# Side-chain replacements in a minibinder for the cyclin-dependent kinases regulatory subunit

The target is the eumetazoan cyclin-dependent kinases regulatory subunit: MPTTTMQRLIAYSDKYEDDHFEYRHVVLPTELVKQVPRLHLMTETEWRNLGVQQSPGWVHYMIHNPEPHILLFRRTKP

The starting design is an 88-residue minibinder: SEEEDRKIEEYMREFRRVLAERPPQKDVMKVIEELFEKISKLSERSARKFRAAIFNELFASLLPYSFSTIAKVINSAFKRALAERKAQ

The predicted pose of the binder on its target:
Amino acid sequence: MPTTTMQRLIAYSDKYEDDHFEYRHVVLPTELVKQVPRLHLMTETEWRNLGVQQSPGWVHYMIHNPEPHILLFRRTKP
Amino acid sequence: SEEEDRKIEEYMREFRRVLAERPPQKDVMKVIEELFEKISKLSERSARKFRAAIFNELFASLLPYSFSTIAKVINSAFKRALAERKAQ
Repeated sequence: MPTTTMQRLIAYSDKYEDDHFEYRHVVLPTELVKQVPRLHLMTETEWRNLGVQQSPGWVHYMIHNPEPHILLFRRTKP
Repeated sequence: SEEEDRKIEEYMREFRRVLAERPPQKDVMKVIEELFEKISKLSERSARKFRAAIFNELFASLLPYSFSTIAKVINSAFKRALAERKAQ
């Protein structure tokens, strides 16, 4: 598990939405990037183990390969 | 509305055509601002849909742009479009 200091360096965007989903992107500090899988989307357990703290229901749905430290999340609207 | 959804798809087709040219980042930023000016004529719901679509298209594009710079432009253009809509 990352330290409390590392968790505080994780940045969370405001949410944005379309008709079906809410979206958010999460920016990791450099020290955590090496732990990000490049070839598969993370499960909830995997991204929580990186230190990402957000409510249940968020899905890591796309990999942005040019900037792998930016994690892309969406969830079905309530 | 269906009419506004068709306009959003038209603007997204234009944006995709621009990205297919693999342009410099500054050209993409200009196109984003121009498209949001057109979006300012539409509902707030349509502007929110368009913002999400632009973000998703850029993330899927694999183009090596600075995310922080582009996100600022998208959000600034979005806020301007909402302000212009209220003034109408």

The site is a patch of target strands bearing Y23, H25, I70 and L72, flanked by loop residues 15–19 and 61–67. The binder's helix 3 lies across it, with R45 and K49 forming salt bridges to target D19 and with A52, F55 and F59 facing the strands. A loop then leads into helix 4, which contributes F67. All structures and binding outcomes here are computational predictions, not measurements.

## 1. F55V/F67K

F55V/F67K ranks far lower than the start, which remains the current lead. Binder F55 originally rests against target Y16 and H25, and binder F67 against target H25 and I70. The variant cannot be placed reliably on the target. Lost aromatic surface and a charge in a nonpolar patch are both plausible causes, but their effects cannot be separated.

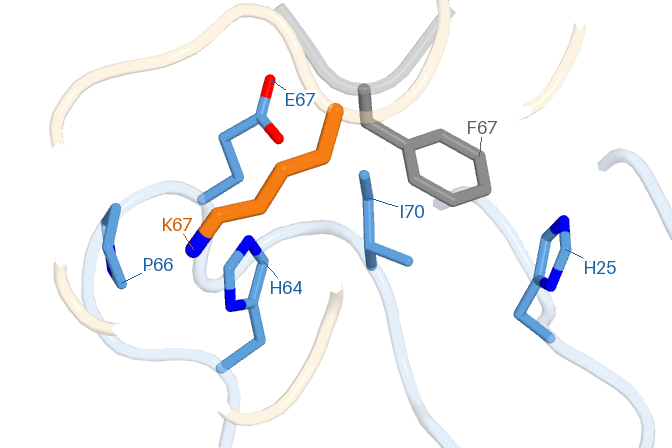
F67K, with the variant laid onto the earlier design's pose, showing the old side chain in gray, the new in orange, and target H25, H64, P66, E67 and I70 in blue. Each close-up shows one of several predicted models, with close polar atoms joined by dashes; only those that persist from model to model count as bonds in the text.

## 2. S68L

With S68L, computed binding goes up sharply, and this variant becomes the current lead. The helix 4 serine has no steady partner, whereas leucine reaches target V27. Binder L62 also settles against target P66. The larger nonpolar side chain probably helps by extending the interface across the strands.

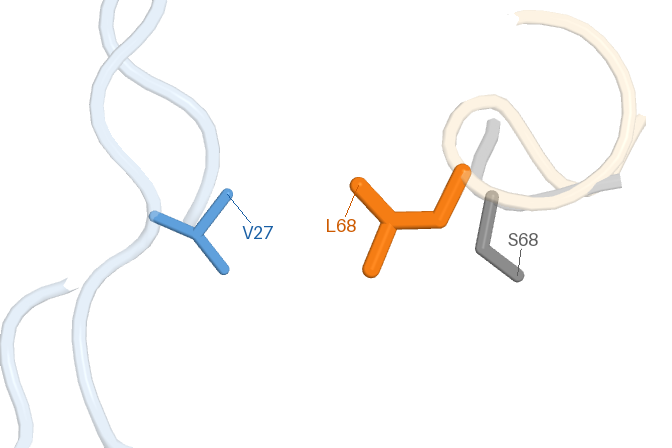
S68L beside target V27.

## 3. R48K/L62Q

R48K/L62Q is predicted to be very helpful, and both replacements join S68L in the current lead. On helix 3, lysine lies against target E17, which arginine only grazed. In the binder's loop, glutamine keeps the contact with target P66 and adds hydrogen bonds to the backbone of target I63 and N65.

Those bonds are an attractive explanation, though either replacement could contribute. The gain comes even as binder F59 loses target H25 and binder L68 loses target V27.

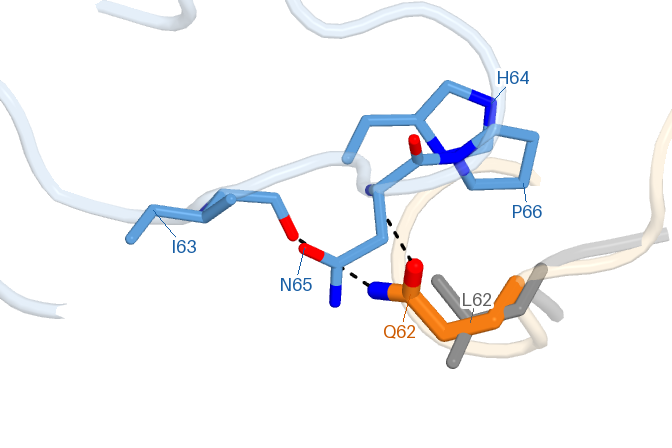
L62Q with target I63, H64, N65 and P66.

## 4. F55P

Computed binding goes down steeply with F55P. Proline still touches target Y16, but binder F59 loses its backbone hydrogen bond to target H64, and binder K48 and K49 lose their packing on target E17 and D19. New packing by binder N56 and L68 does not compensate. Proline lacks an amide hydrogen and probably distorts helix 3.

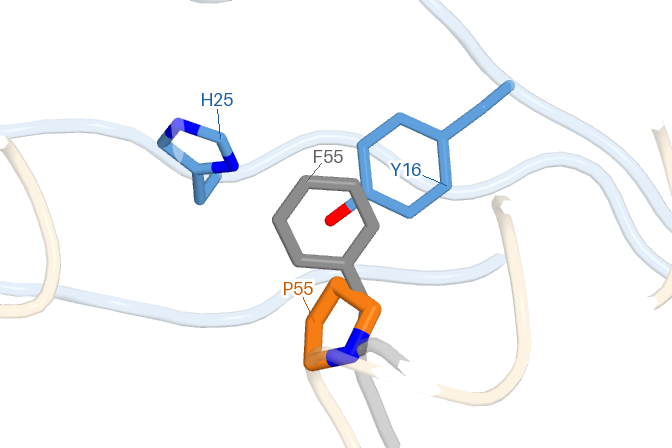
F55P with target Y16 and H25.

## 5. R51Y

R51Y ranks lower than the current lead. Tyrosine leans on target Y16 as arginine does, but its helix 3 neighbours rearrange. Binder A52 leaves target Y23 for Y16 and E17, while binder K48 and K49 lose packing against target E17 and D19. The bulky ring may nudge the helix out of place.

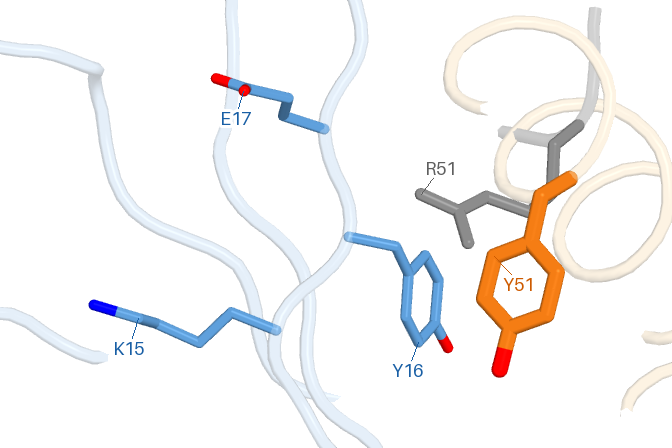
R51Y near target K15, Y16 and E17.

## 6. R51E

R51E is predicted to be harmless but brings no gain, so arginine stays. Glutamate hardly reaches target Y16, while binder A52, N56 and F59 pick up contacts with target E17, Y23 and H25, respectively. Position 51 apparently needs neither a positive charge nor close packing.

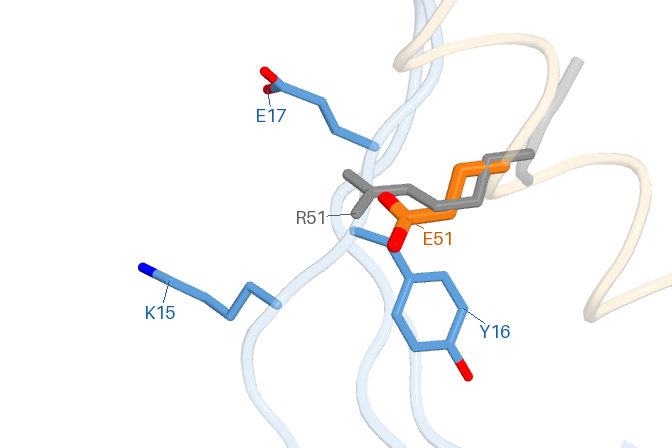
R51E near target K15, Y16 and E17.

## 7. Y65F

Y65F leaves computed binding about where it was and is not kept. Either ring at this binder loop position only brushes target E67, so the hydroxyl seems to contribute little.

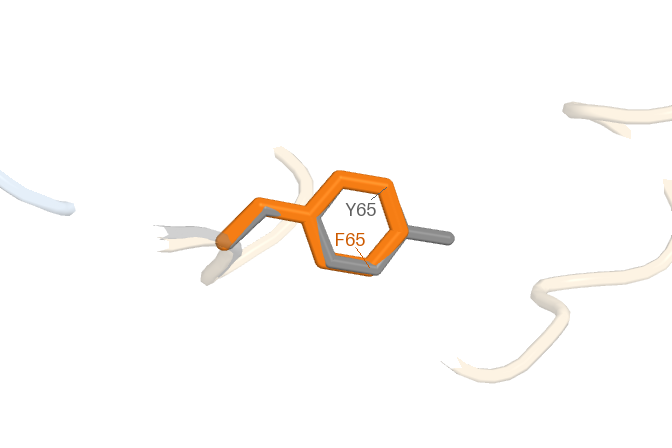
Y65F, with no target residue close enough to be drawn.

## 8. Q62M

Q62M is predicted to be harmful. Methionine preserves the packing against target P66 but loses the hydrogen bonds to the backbone of target I63 and N65. The two side chains are similar in size, which points to glutamine's amide as the useful part.

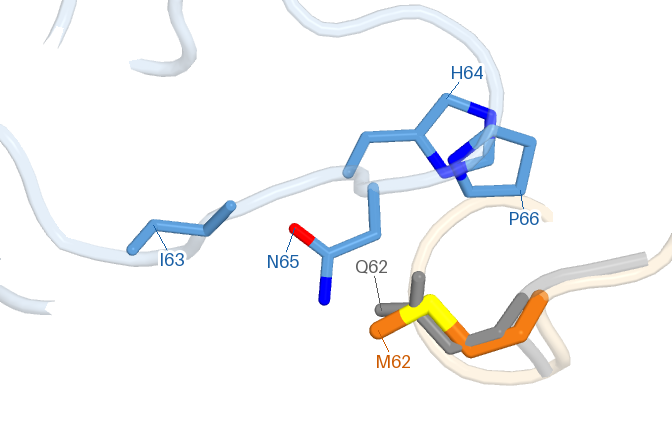
Q62M with target I63, H64, N65 and P66.

## 9. A60L

Computed binding goes down with A60L. Alanine and leucine at this helix 3 position both make only glancing contact with target M62, so the contacts do not explain the drop.

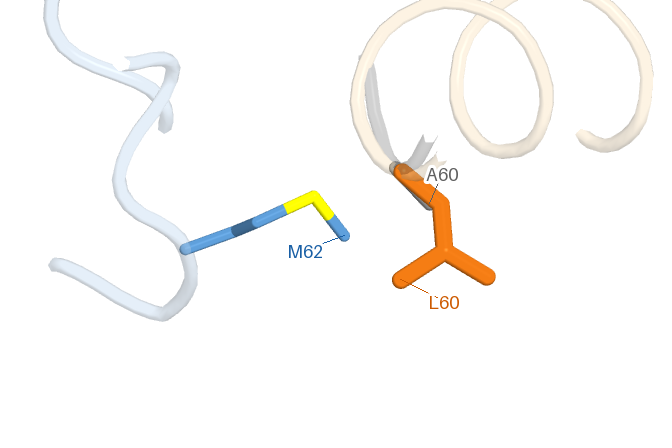
A60L beside target M62.

## 10. K48E

K48E ranks about level with the current lead, which keeps its lysine. Packing against target E17 gives way to two negative charges close together. Binder R45 also comes near the like-charged target K77, and binder R51 loses target Y16. These changes look unfavorable yet cost little, perhaps because water screens charges at this edge of the site.

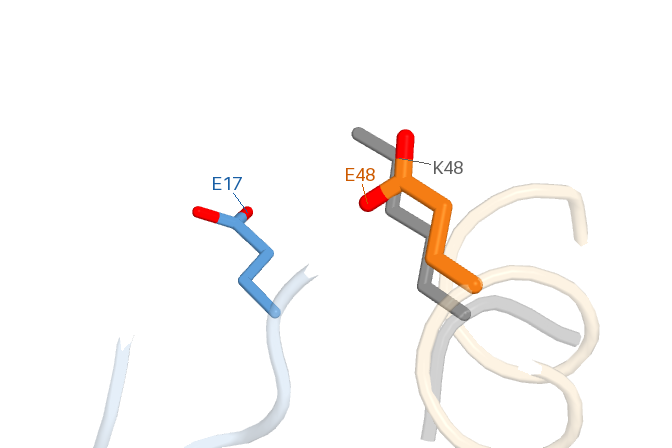
K48E beside target E17.

## 11. N56I/Y65L

The pair N56I/Y65L is predicted to be harmless, with no gain to carry forward. On helix 3, isoleucine trades the hydrogen bond to target Y61 for packing on target Y23, and binder F59 gains target H25 and I70. Binder position 65 still only skims target E67. The added packing may offset the lost bond.

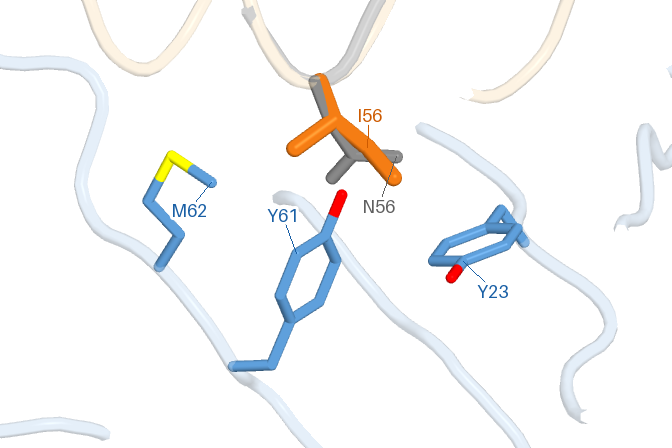
N56I with target Y23, Y61 and M62.

## 12. Q62A

Q62A ranks lower than the current lead. Alanine gives up the hydrogen bonds to target I63 and N65 and scarcely reaches target P66. Together with Q62M, this suggests that the binder's loop benefits from a polar group long enough to reach the target backbone.

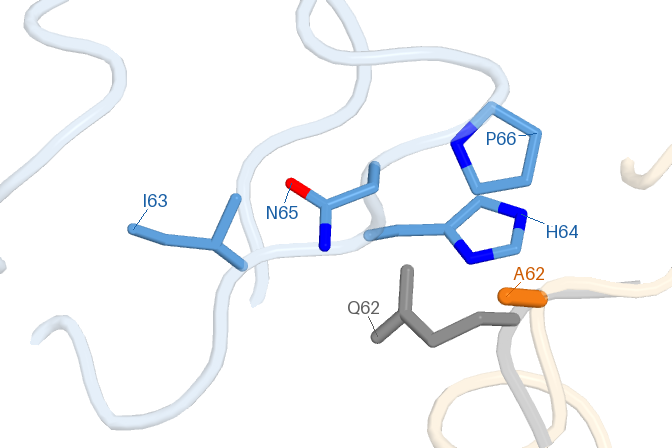
Q62A with target I63, H64, N65 and P66.

## 13. A52W

A52W is predicted to be very harmful. Alanine sits against target Y23 in the middle of the binding face of helix 3, and with tryptophan no dependable binding geometry emerges. Most likely, a space that suits a methyl group cannot take an indole ring.

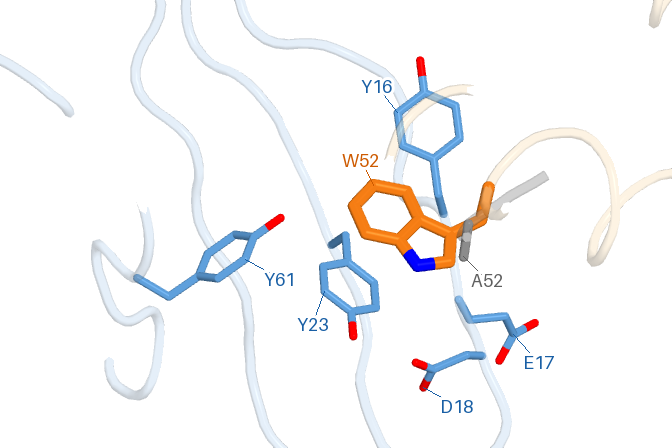
A52W among target Y16, E17, D18, Y23 and Y61.

## 14. F55L/L63Y

Computed binding is essentially unchanged by F55L/L63Y, and neither replacement is kept. Leucine maintains the contact with target Y16, while binder loop position 63 stays at the fringe of target H64 and P66. Binder F59 gains target I63 and I70, and binder A60 gains target M62. At least in this pairing, position 55 does not seem to need an aromatic ring.

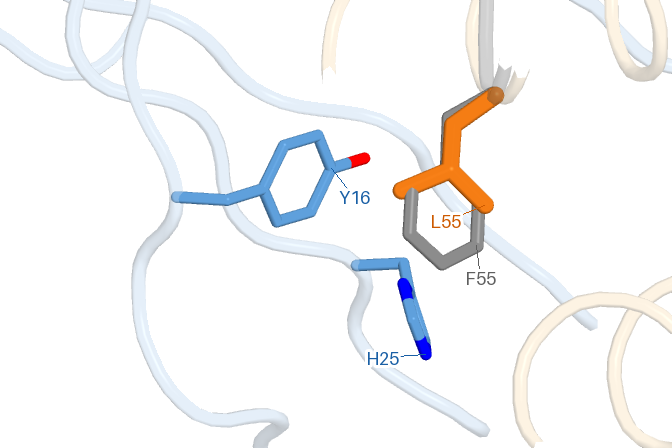
F55L with target Y16 and H25.

## 15. A52Y/F59H

A52Y/F59H ranks far lower. In the current lead, binder A52 meets target Y23 and binder F59 nestles against target H64 and L72, but the variant's placement is too uncertain to assign contacts. Crowding at position 52 would agree with A52W, although the more polar histidine may also suit its surroundings poorly.

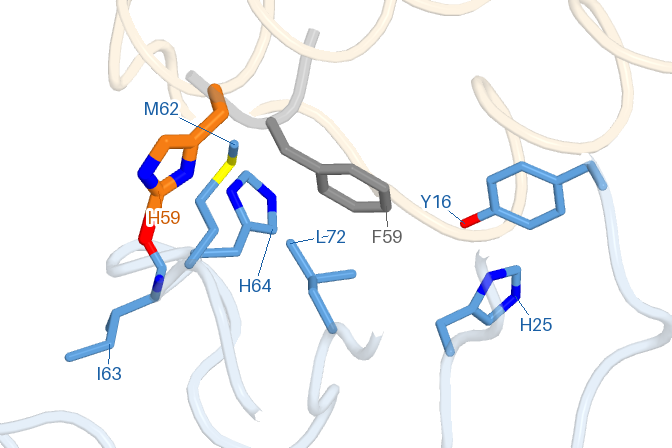
F59H among target Y16, H25, M62, I63, H64 and L72.

## 16. F67M

With F67M, computed binding goes up, and the variant becomes the current lead. This helix 4 position keeps its backbone hydrogen bond to target E67, but its packing moves from target H25 and I70 to H64. Binder A52, N56 and F59 gain target E17, Y23 and H25, respectively. Flexible methionine may fit the groove more easily, since the same helix 3 gains accompany R51E without any benefit.

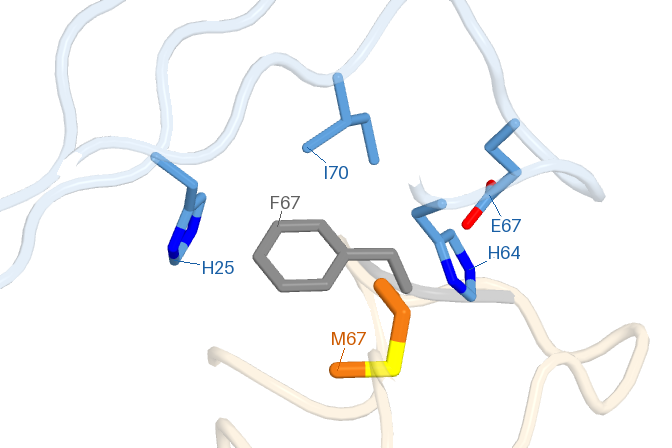
F67M with target H25, H64, E67 and I70.

## The resulting design

The best design overall carries R48K/L62Q/F67M/S68L. It ranks far higher than the start, and its interface is predicted with confidence.

Its sequence is: SEEEDRKIEEYMREFRRVLAERPPQKDVMKVIEELFEKISKLSERSAKKFRAAIFNELFASQLPYSMLTIAKVINSAFKRALAERKAQ

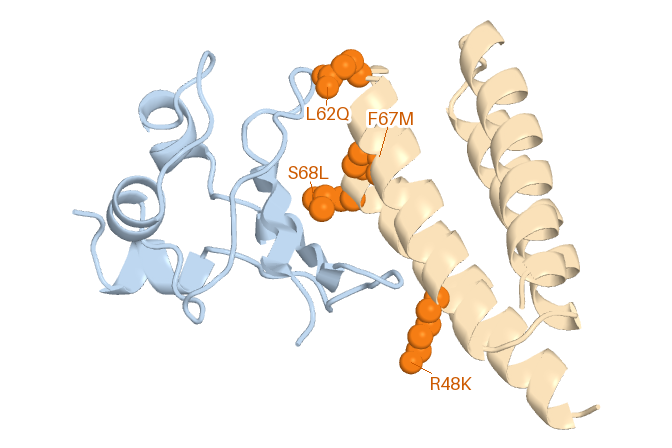
The whole final complex, with the target in pale blue, the binder in pale orange and the side chains that differ from the start as orange spheres.

## What this target wants from a binder

The predictions favor an unbroken helix 3 lying close to the target's strands. That means a small residue at binder position 52 against target Y23, a sizeable hydrophobe at 55 against target Y16, and phenylalanine at 59 among target H25, H64, I70 and L72, although 59 is never varied alone. Binder R45 and K49 retain their salt bridges to target D19, but their importance is untested.

Beyond that helix, the predictions favor glutamine at binder position 62, hydrogen-bonded to the backbone of target I63 and N65. On helix 4 they prefer methionine to phenylalanine at 67 and leucine to serine at 68, even though the leucine's contact with target V27 is absent from the final complex.

Binder positions 48, 56, 63 and 65 tolerate the replacements tried, and 51 accepts glutamate. The choices to avoid are large rings at 52, proline at 55, the F55V/F67K pair and, less severely, tyrosine at 51, leucine at 60 and nonpolar side chains at 62.